# An antibody Fv against a mycobacterial DNA-binding protein

The target is a DNA-binding protein from Mycobacteriaceae, or possibly one domain of it.

Target sequence: MNTSPPETAGPKEVAAVLHTTEQGLAQMRYRGMGPKFIKVNRKVLYRWSDVNAYLDANTVQRTDGPRGIA

Starting Fv: VH: QVQLQQWGAGLLKPSETLSLTCAVYGGSLSGYAWSWIRQPPGKGLEWIGEINHRGIANYNPSLKSRVTISVDTSKNQFSLKLSSVTAADTAVYYCARLALLSGLLSLDNWGQGTLVTVSS VL: DVVMTQSPLSLPVTPGEPASISCRSSQSHLDSNGNSFVDWYLQKPGQSPQLLIYLTSKRASGVPDRFSGSGSGTDFTLKISRVEAEDVGVYYCMQVGINSVTFGQGTKVEIK

Backbone model:
């Protein structure tokens, strides 16, 4: 099967990429922190584009440098 | 390194509104939650609530009816108001940053604390 | 509501000896791998609290290796392998819930 990466992922996959836990992701979602997410009924999904946007917004060149350097 | 500095009136009369401000230096408000915690003299820590940079707040249910936390992104500050104070609200009040550390959120930076005394 | 219960609440210690503080959560907060976690904070006399241990067992920056954390489920332990005079203060365990932050009552460690 041709396996392009899925456009969306669940909290387990996103937690692995962010080196965090599903519990940490849930804490962030409730507080309006972390990547944007989609509610579909009782499920949470993330678009990889939103996860990448989150990573981009938190990218720095120096330990105490400004975030979001493109 | 991020630093939190806090200020506000330290002496109140009963029924007044407690008002404290925390300024954040060396970092952005975005990407974190910003908390208020208090400690009555000789007692333990009690979480009051938190806010993010967009103004989404969560409060301790025991205080929710009297608490408002606000954020001012233009000044890189967040604030606490606690209405209708009594002597039971006498405490040291701390602001703190709630940040993702390797797996869960933690209070990784704290302000210096402000003693607020409510006179009897 | 989550309740965090520490024991002992007062812990007089002799410098150079080990110390141990227990923390119990009223609820297990497991991830998909069955892990649950606490933070530990130290408040030295006259100071703000400072993060000591996060994710149950990871030391915060600058924390000496005599401090270690362990535990799982609802039961967690902070150990100091050899207590020093600078370790006096009140130790708090803490859990962050979905929409809450809960501290234990604190354990006052002091030199006897």
């Amino acid at each position: 099967m041709n396996t392009s990466p899925p456009e969306t992922a669940g909290p387990k996959e996103v937690a692995a990429v962010l080196h965090t836990t599903e519990q940490g992701l849930a804490q962030m979602r409730y507080r309006g922190m972390g990547p944007k997410f989609i509610k579909v009924n009782r499920k949470v999904l993330y678009r990889w584009s939103d996860v990448n946007a989150y990573l981009d917004a938190n990218t720095v060149q120096r330990t105490d440098g400004p975030r979001g350097i493109a | 390194q991020v630093q939190l500095q806090q200020w506000g009136a330290g002496l109140l009369k009963p029924s007044e509104t407690l008002s404290l401000t925390c300024a954040v230096y060396g970092g952005s408000l975005s990407g974190y939650a910003w908390s208020w915690i208090r400690q009555p003299p000789g007692k333990g820590l009690e979480w009051i609530g938190e806010i993010n940079h967009r103004g989404i707040a969560n409060y301790n249910p025991s205080l929710k009816s009297r608490v408002t936390i606000s954020v001012d992104t233009s000044k890189n500050q967040f604030s606490l108001k606690l209405s209708s104070v009594t002597a039971a609200d006498t405490a040291v009040y701390y602001c703190a940053r709630l940040a993702l550390l390797s797996g869960l959120l933690s209070l990784d930076n704290w302000g210096q604390g402000t003693l607020v005394t409510v006179s009897s | 509501d989550v309740v965090m219960t520490q024991s002992p609440l007062s812990l007089p210690v002799t410098p150079g000896e080990p110390a141990s503080i227990s923390c119990r959560s009223s609820q297990s907060h497991l991830d998909s791998n069955g892990n649950s976690f606490v933070d530990w904070y130290l408040q030295k006399p006259g100071q703000s609290p400072q993060l000591l241990i996060y994710l149950t067992s990871k030391r915060a920056s600058g924390v000496p290796d005599r401090f270690s954390g362990s535990g799982s489920g609802t039961d967690f332990t902070l150990k100091i392998s050899r207590v020093e005079a600078e370790d006096v203060g009140v130790y708090y365990c803490m859990q962050v819930g979905i929409n809450s932050v809960t501290f234990g009552q604190g354990t006052k460690v002091e030199i006897k």

The site centers on a helix bearing Q23, A26, Q27, M28, Y30 and R31, together with loop residues such as T20, T21, M33 and R67. Target residues have no prefix, while H: and L: mark the binder's heavy and light chains, each numbered sequentially rather than by an antibody scheme. All structures and binding outcomes here are computed, not measured.

## L:I98L

The predicted effect of L:I98L on binding is favorable, and this candidate becomes the running best. Both residues, in CDR-L3, pack against A26 and Y30 and make a backbone hydrogen bond to R31. H:N58 and L:N99 lose their packing on Y30, so the contacts do not explain the gain.

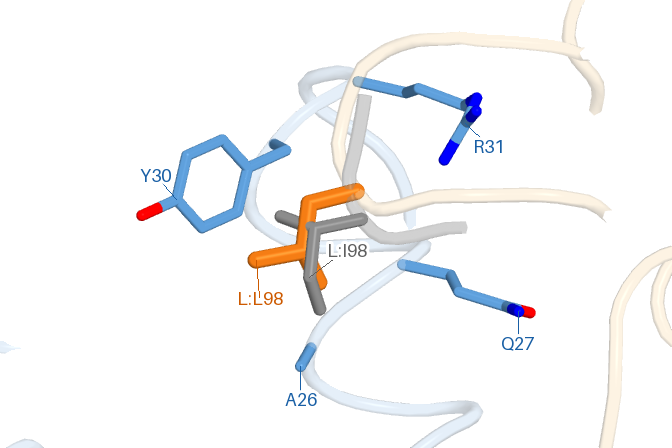
L:I98L, with the old side chain gray, the new one orange, and target residues A26, Q27, Y30 and R31 blue. In every panel, a dashed line is a polar contact in that particular model; some don't hold up in repeat predictions, and the text doesn't count them.

## H:Y32D and H:N52W

Once H:Y32D and H:N52W are made, the predicted interaction is severely undermined. In the running best, H:Y32 in CDR-H1 packs and hydrogen-bonds with R67, while H:N52 in CDR-H2 bonds to the backbone of R31 and G32. The candidate cannot be placed reliably, and neither substitution can be blamed alone.

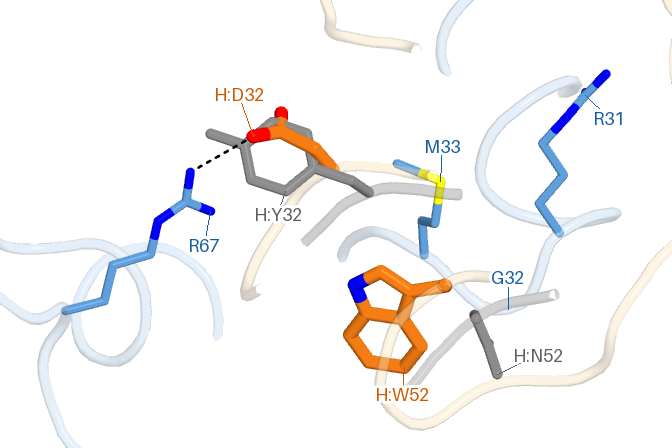
H:Y32D and H:N52W with R31, G32, M33 and R67.

## H:E50I

When H:E50I is applied, binding is expected to weaken sharply. The CDR-H2 glutamate lies against R31 and forms a salt bridge that isoleucine cannot make. No dependable structure emerges, but leaving the arginine without its counter-charge is a likely cause.

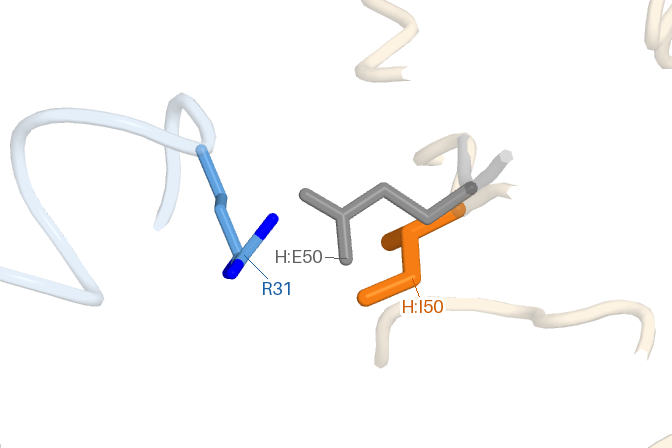
H:E50I beside R31.

## H:S30G and L:S100G

For this binder, pairing H:S30G with L:S100G is predicted to hinder binding. In CDR-H1, H:G30 keeps the backbone hydrogen bond to R67, whereas L:G100 in CDR-L3 loses the one to R31. L:L98 also loses its R31 bond and Y30 packing. A loosened CDR-L3 is plausible, though the substitutions are not tested separately.

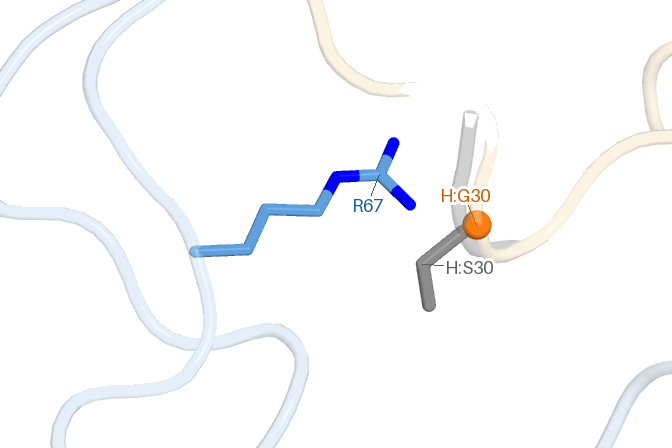
H:S30G beside R67.

## L:V96H

The computed effect of L:V96H on binding is strongly detrimental. This CDR-L3 valine rests against Q27 and hydrogen-bonds to it through the backbone. Histidine may be too bulky here, although the resulting complex is too uncertain to interpret.

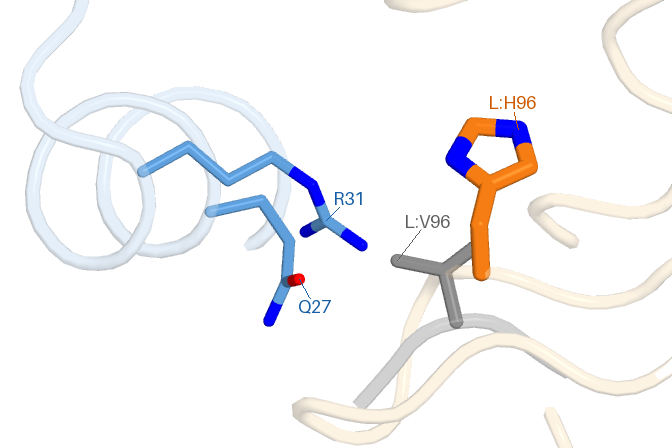
L:V96H with Q27 and R31.

## H:L98F

Once H:L98F is made, the modeled interaction is greatly undermined. The CDR-H3 leucine packs against R31, in a space that may not admit a rigid aromatic ring. The phenylalanine candidate has no trustworthy placement to confirm this.

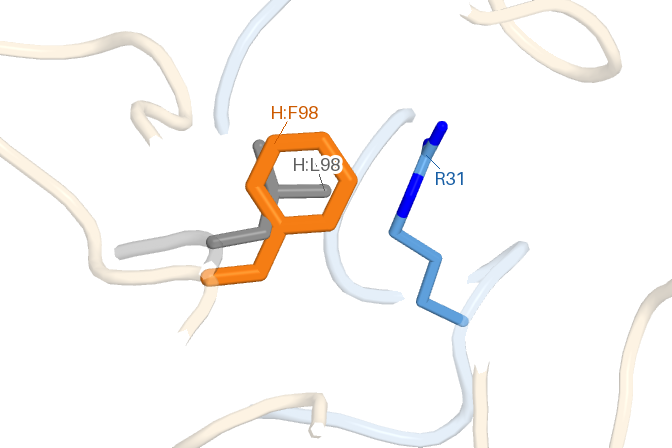
H:L98F beside R31.

## H:S30D and H:I56L

When H:S30D and H:I56L are applied, binding is predicted to strengthen, and both join the running best. H:D30 retains the backbone hydrogen bond to R67. In CDR-H2, H:I56 only grazes G32, whereas H:L56 packs against R31. Either that packing or a negative charge near R67 could contribute.

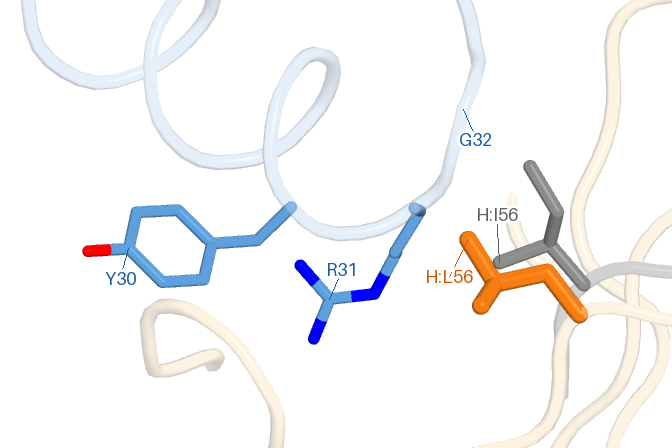
H:I56L with Y30, R31 and G32.

## H:L98V and H:L104Q

For this binder, combining H:L98V and H:L104Q is expected to hinder binding severely. These CDR-H3 leucines cover R31 and Q23, respectively. Shortening one and making the other polar may remove useful packing, but no reliable arrangement is found and their effects cannot be separated.

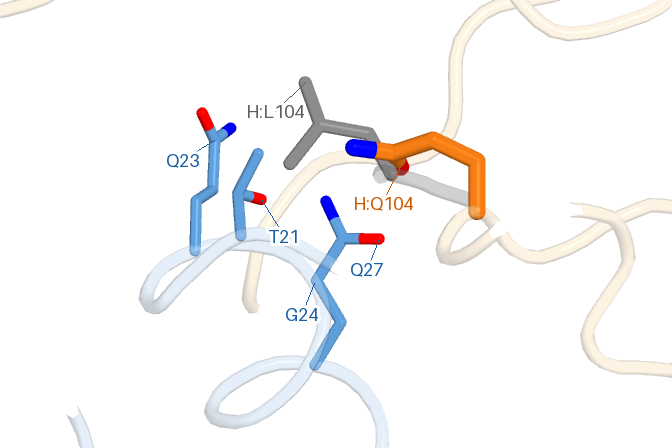
H:L104Q with T21, Q23, G24 and Q27.

## H:A33Y

The predicted effect of H:A33Y on binding is highly detrimental. The CDR-H1 alanine scarcely reaches R31 and M33, while tyrosine packs on both and hydrogen-bonds to the R31 backbone. Contacts also appear with T21, E22 and Q27. However, H:N52 loses its bond to the R31 backbone and H:L56 its R31 packing, suggesting that the ring displaces better-suited neighbors.

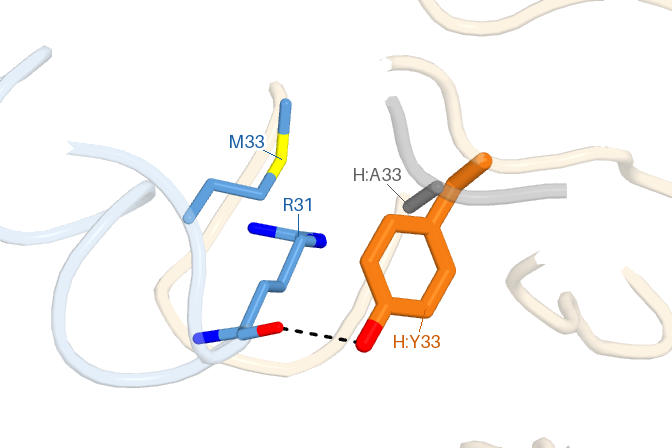
H:A33Y with R31 and M33.

## H:D30Q and L:L98G

Once H:D30Q and L:L98G are made, the computed interaction is heavily undermined. H:Q30 loses the backbone bond to R67, and L:G98 only brushes Y30 and R31, giving up leucine's packing and hydrogen bond. Backbone bonds from H:L105 to Q27 and L:S100 to R31 also disappear. New contacts elsewhere with Y30 and G24 apparently cannot compensate, and either substitution may be responsible.

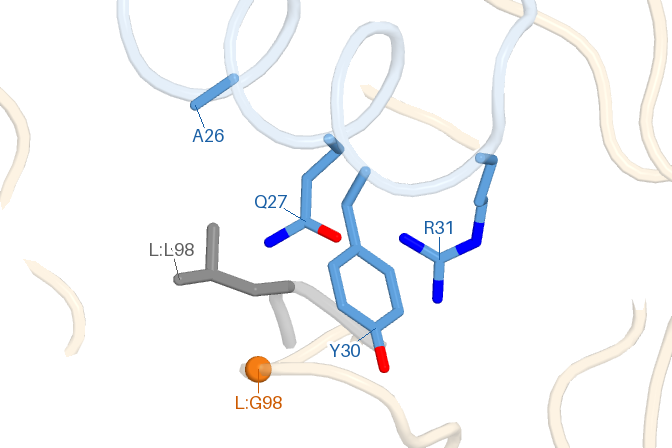
L:L98G with A26, Q27, Y30 and R31.

## L:L98V

When L:L98V is applied, binding is expected to weaken. Valine keeps the Y30 packing and the backbone bond to R31 but no longer packs on A26. H:N58 and L:N99 return to Y30, yet leucine's longer reach seems to matter more.

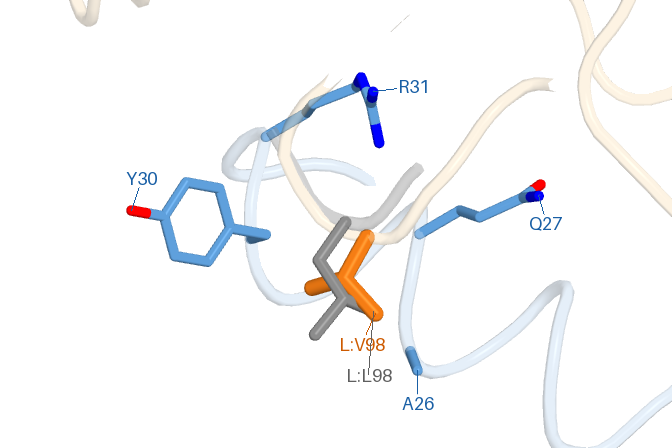
L:L98V with A26, Q27, Y30 and R31.

## L:H29R

For this binder, L:H29R is predicted to hinder binding. Both residues, in CDR-L1, make only marginal contact with Q23. Elsewhere, H:L105 loses its M33 packing and L:S100 its R31 bond, while H:N58 and L:N99 gain packing on Y30, so the harm may be indirect.

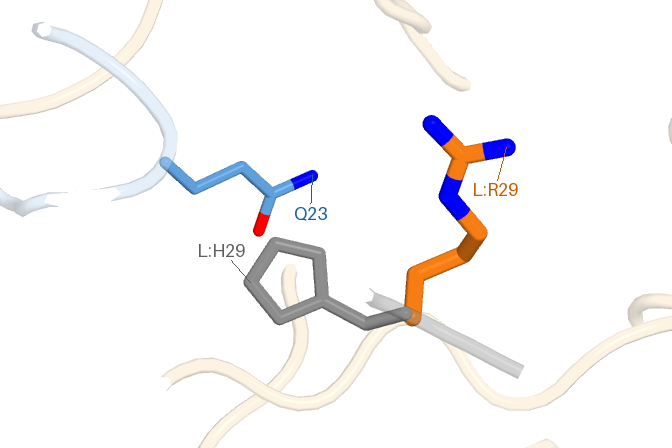
L:H29R beside Q23.

## L:V96S

The modeled effect of L:V96S on binding is strongly detrimental. Serine keeps the backbone bond to Q27 and trades valine's packing for another hydrogen bond, while L:L98 now packs against Q27. Taken with the histidine result, this suggests a preference for a compact nonpolar side chain.

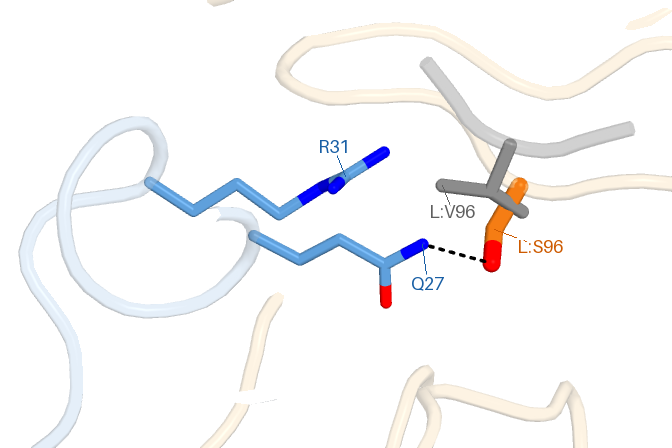
L:V96S with Q27 and R31.

## H:L98I

Once H:L98I is made, the predicted interaction is undermined. Isoleucine gives up the packing on R31 and merely skims M33, although L:N99 gains contact with Y30. Since phenylalanine also fares poorly, leucine's shape appears to matter beyond its hydrophobicity.

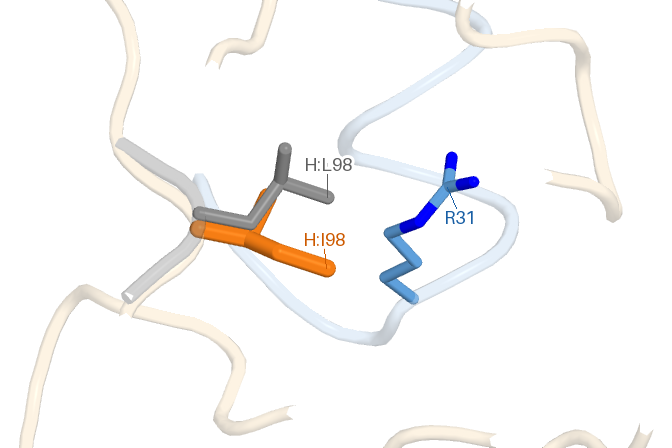
H:L98I beside R31.

## H:G103N

When H:G103N is applied, binding is expected to weaken greatly. The CDR-H3 glycine makes backbone hydrogen bonds to T20 and T21. Asparagine packs against both but keeps only the T20 bond, and H:L105 loses its backbone bond to Q27. Adding a side chain probably shifts this closely fitted loop.

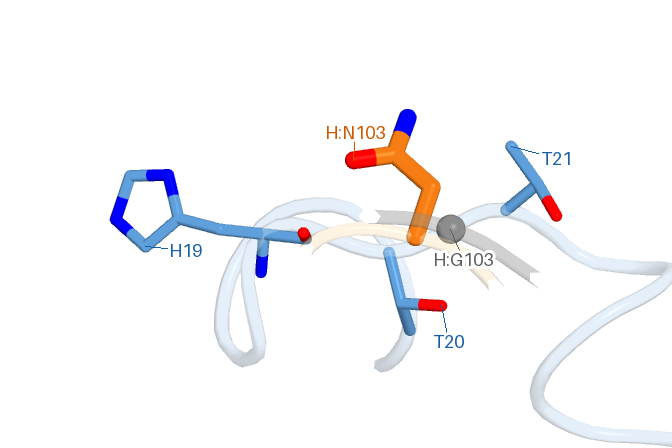
H:G103N with target residues H19, T20 and T21.

## H:G31D

For this binder, H:G31D is predicted to help binding, and it enters the running best. The CDR-H1 glycine has little contact with M33 and R67. Aspartate hydrogen-bonds to the G34 backbone and to Y54, and also packs against Y54. Its carboxylate likely helps by reaching donors that glycine leaves unused.

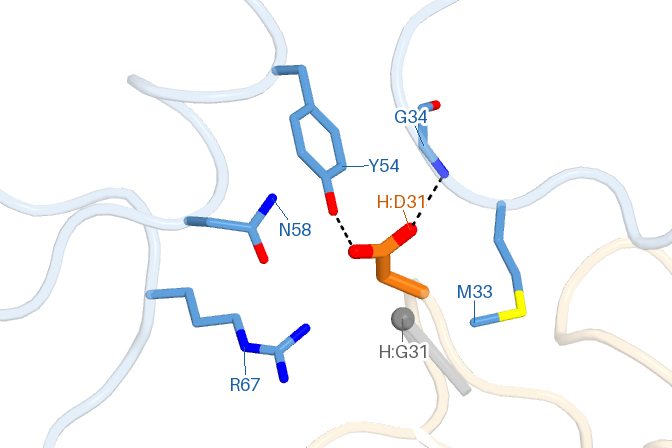
H:G31D with M33, G34, Y54, N58 and R67.

## L:H29S

The predicted effect of L:H29S on binding is about neutral, and it is not carried forward. Serine, like histidine, hardly meets Q23. This peripheral position seems to tolerate a small polar residue better than a long, positively charged arginine.

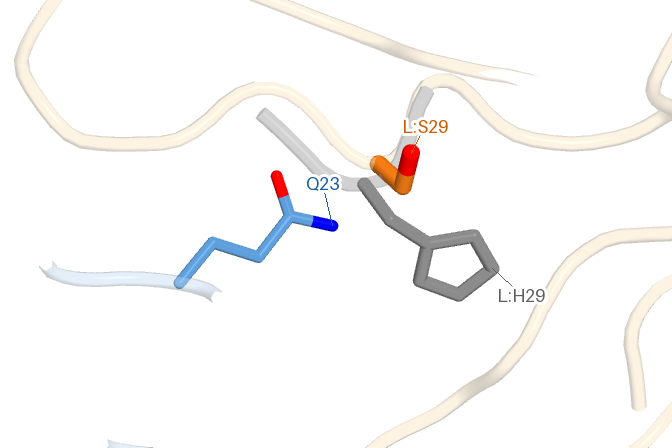
L:H29S beside Q23.

## The design with H:S30D, H:G31D, H:I56L and L:I98L

The overall best design is: VH: QVQLQQWGAGLLKPSETLSLTCAVYGGSLDDYAWSWIRQPPGKGLEWIGEINHRGLANYNPSLKSRVTISVDTSKNQFSLKLSSVTAADTAVYYCARLALLSGLLSLDNWGQGTLVTVSS VL: DVVMTQSPLSLPVTPGEPASISCRSSQSHLDSNGNSFVDWYLQKPGQSPQLLIYLTSKRASGVPDRFSGSGSGTDFTLKISRVEAEDVGVYYCMQVGLNSVTFGQGTKVEIK

It is predicted to bind far better than the starting Fv, with moderate confidence in the modeled interface.

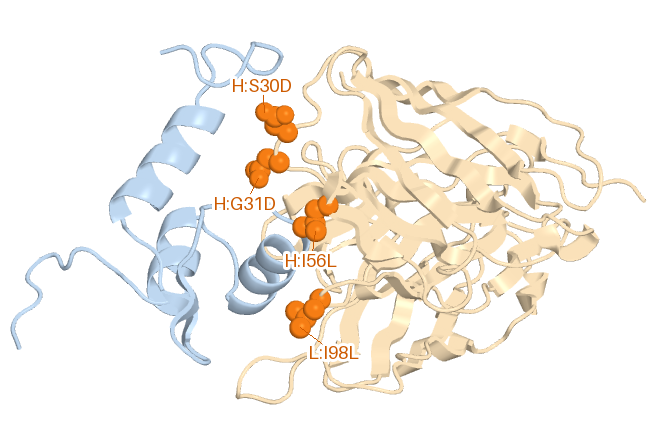
The whole final complex, with the target pale blue, the binder pale orange and side chains that differ from the start as orange spheres.

## What this target wants from a binder

The predictions favor surrounding R31 with a negative charge from H:E50, leucine packing from H:L56, H:L98 and H:L105, and hydrogen bonds from H:N52 and the CDR-L3 backbone. Along the helix, they favor compact, nonpolar L:V96 against Q27 and the longer L:L98 spanning A26 and Y30. At the edges, they favor the small H:G103 beside T20 and T21, and the aspartate H:D31 reaching G34 and Y54, while H:D30 and H:Y32 hydrogen-bond to R67.

The predictions argue against removing the salt bridge, adding bulk at H:A33 or H:G103, making L:V96 polar, reshaping H:L98, shortening L:L98, or replacing L:H29 with arginine. Extra contacts alone are a poor guide, since several candidates gain them while losing existing packing or hydrogen bonds and are expected to bind much worse.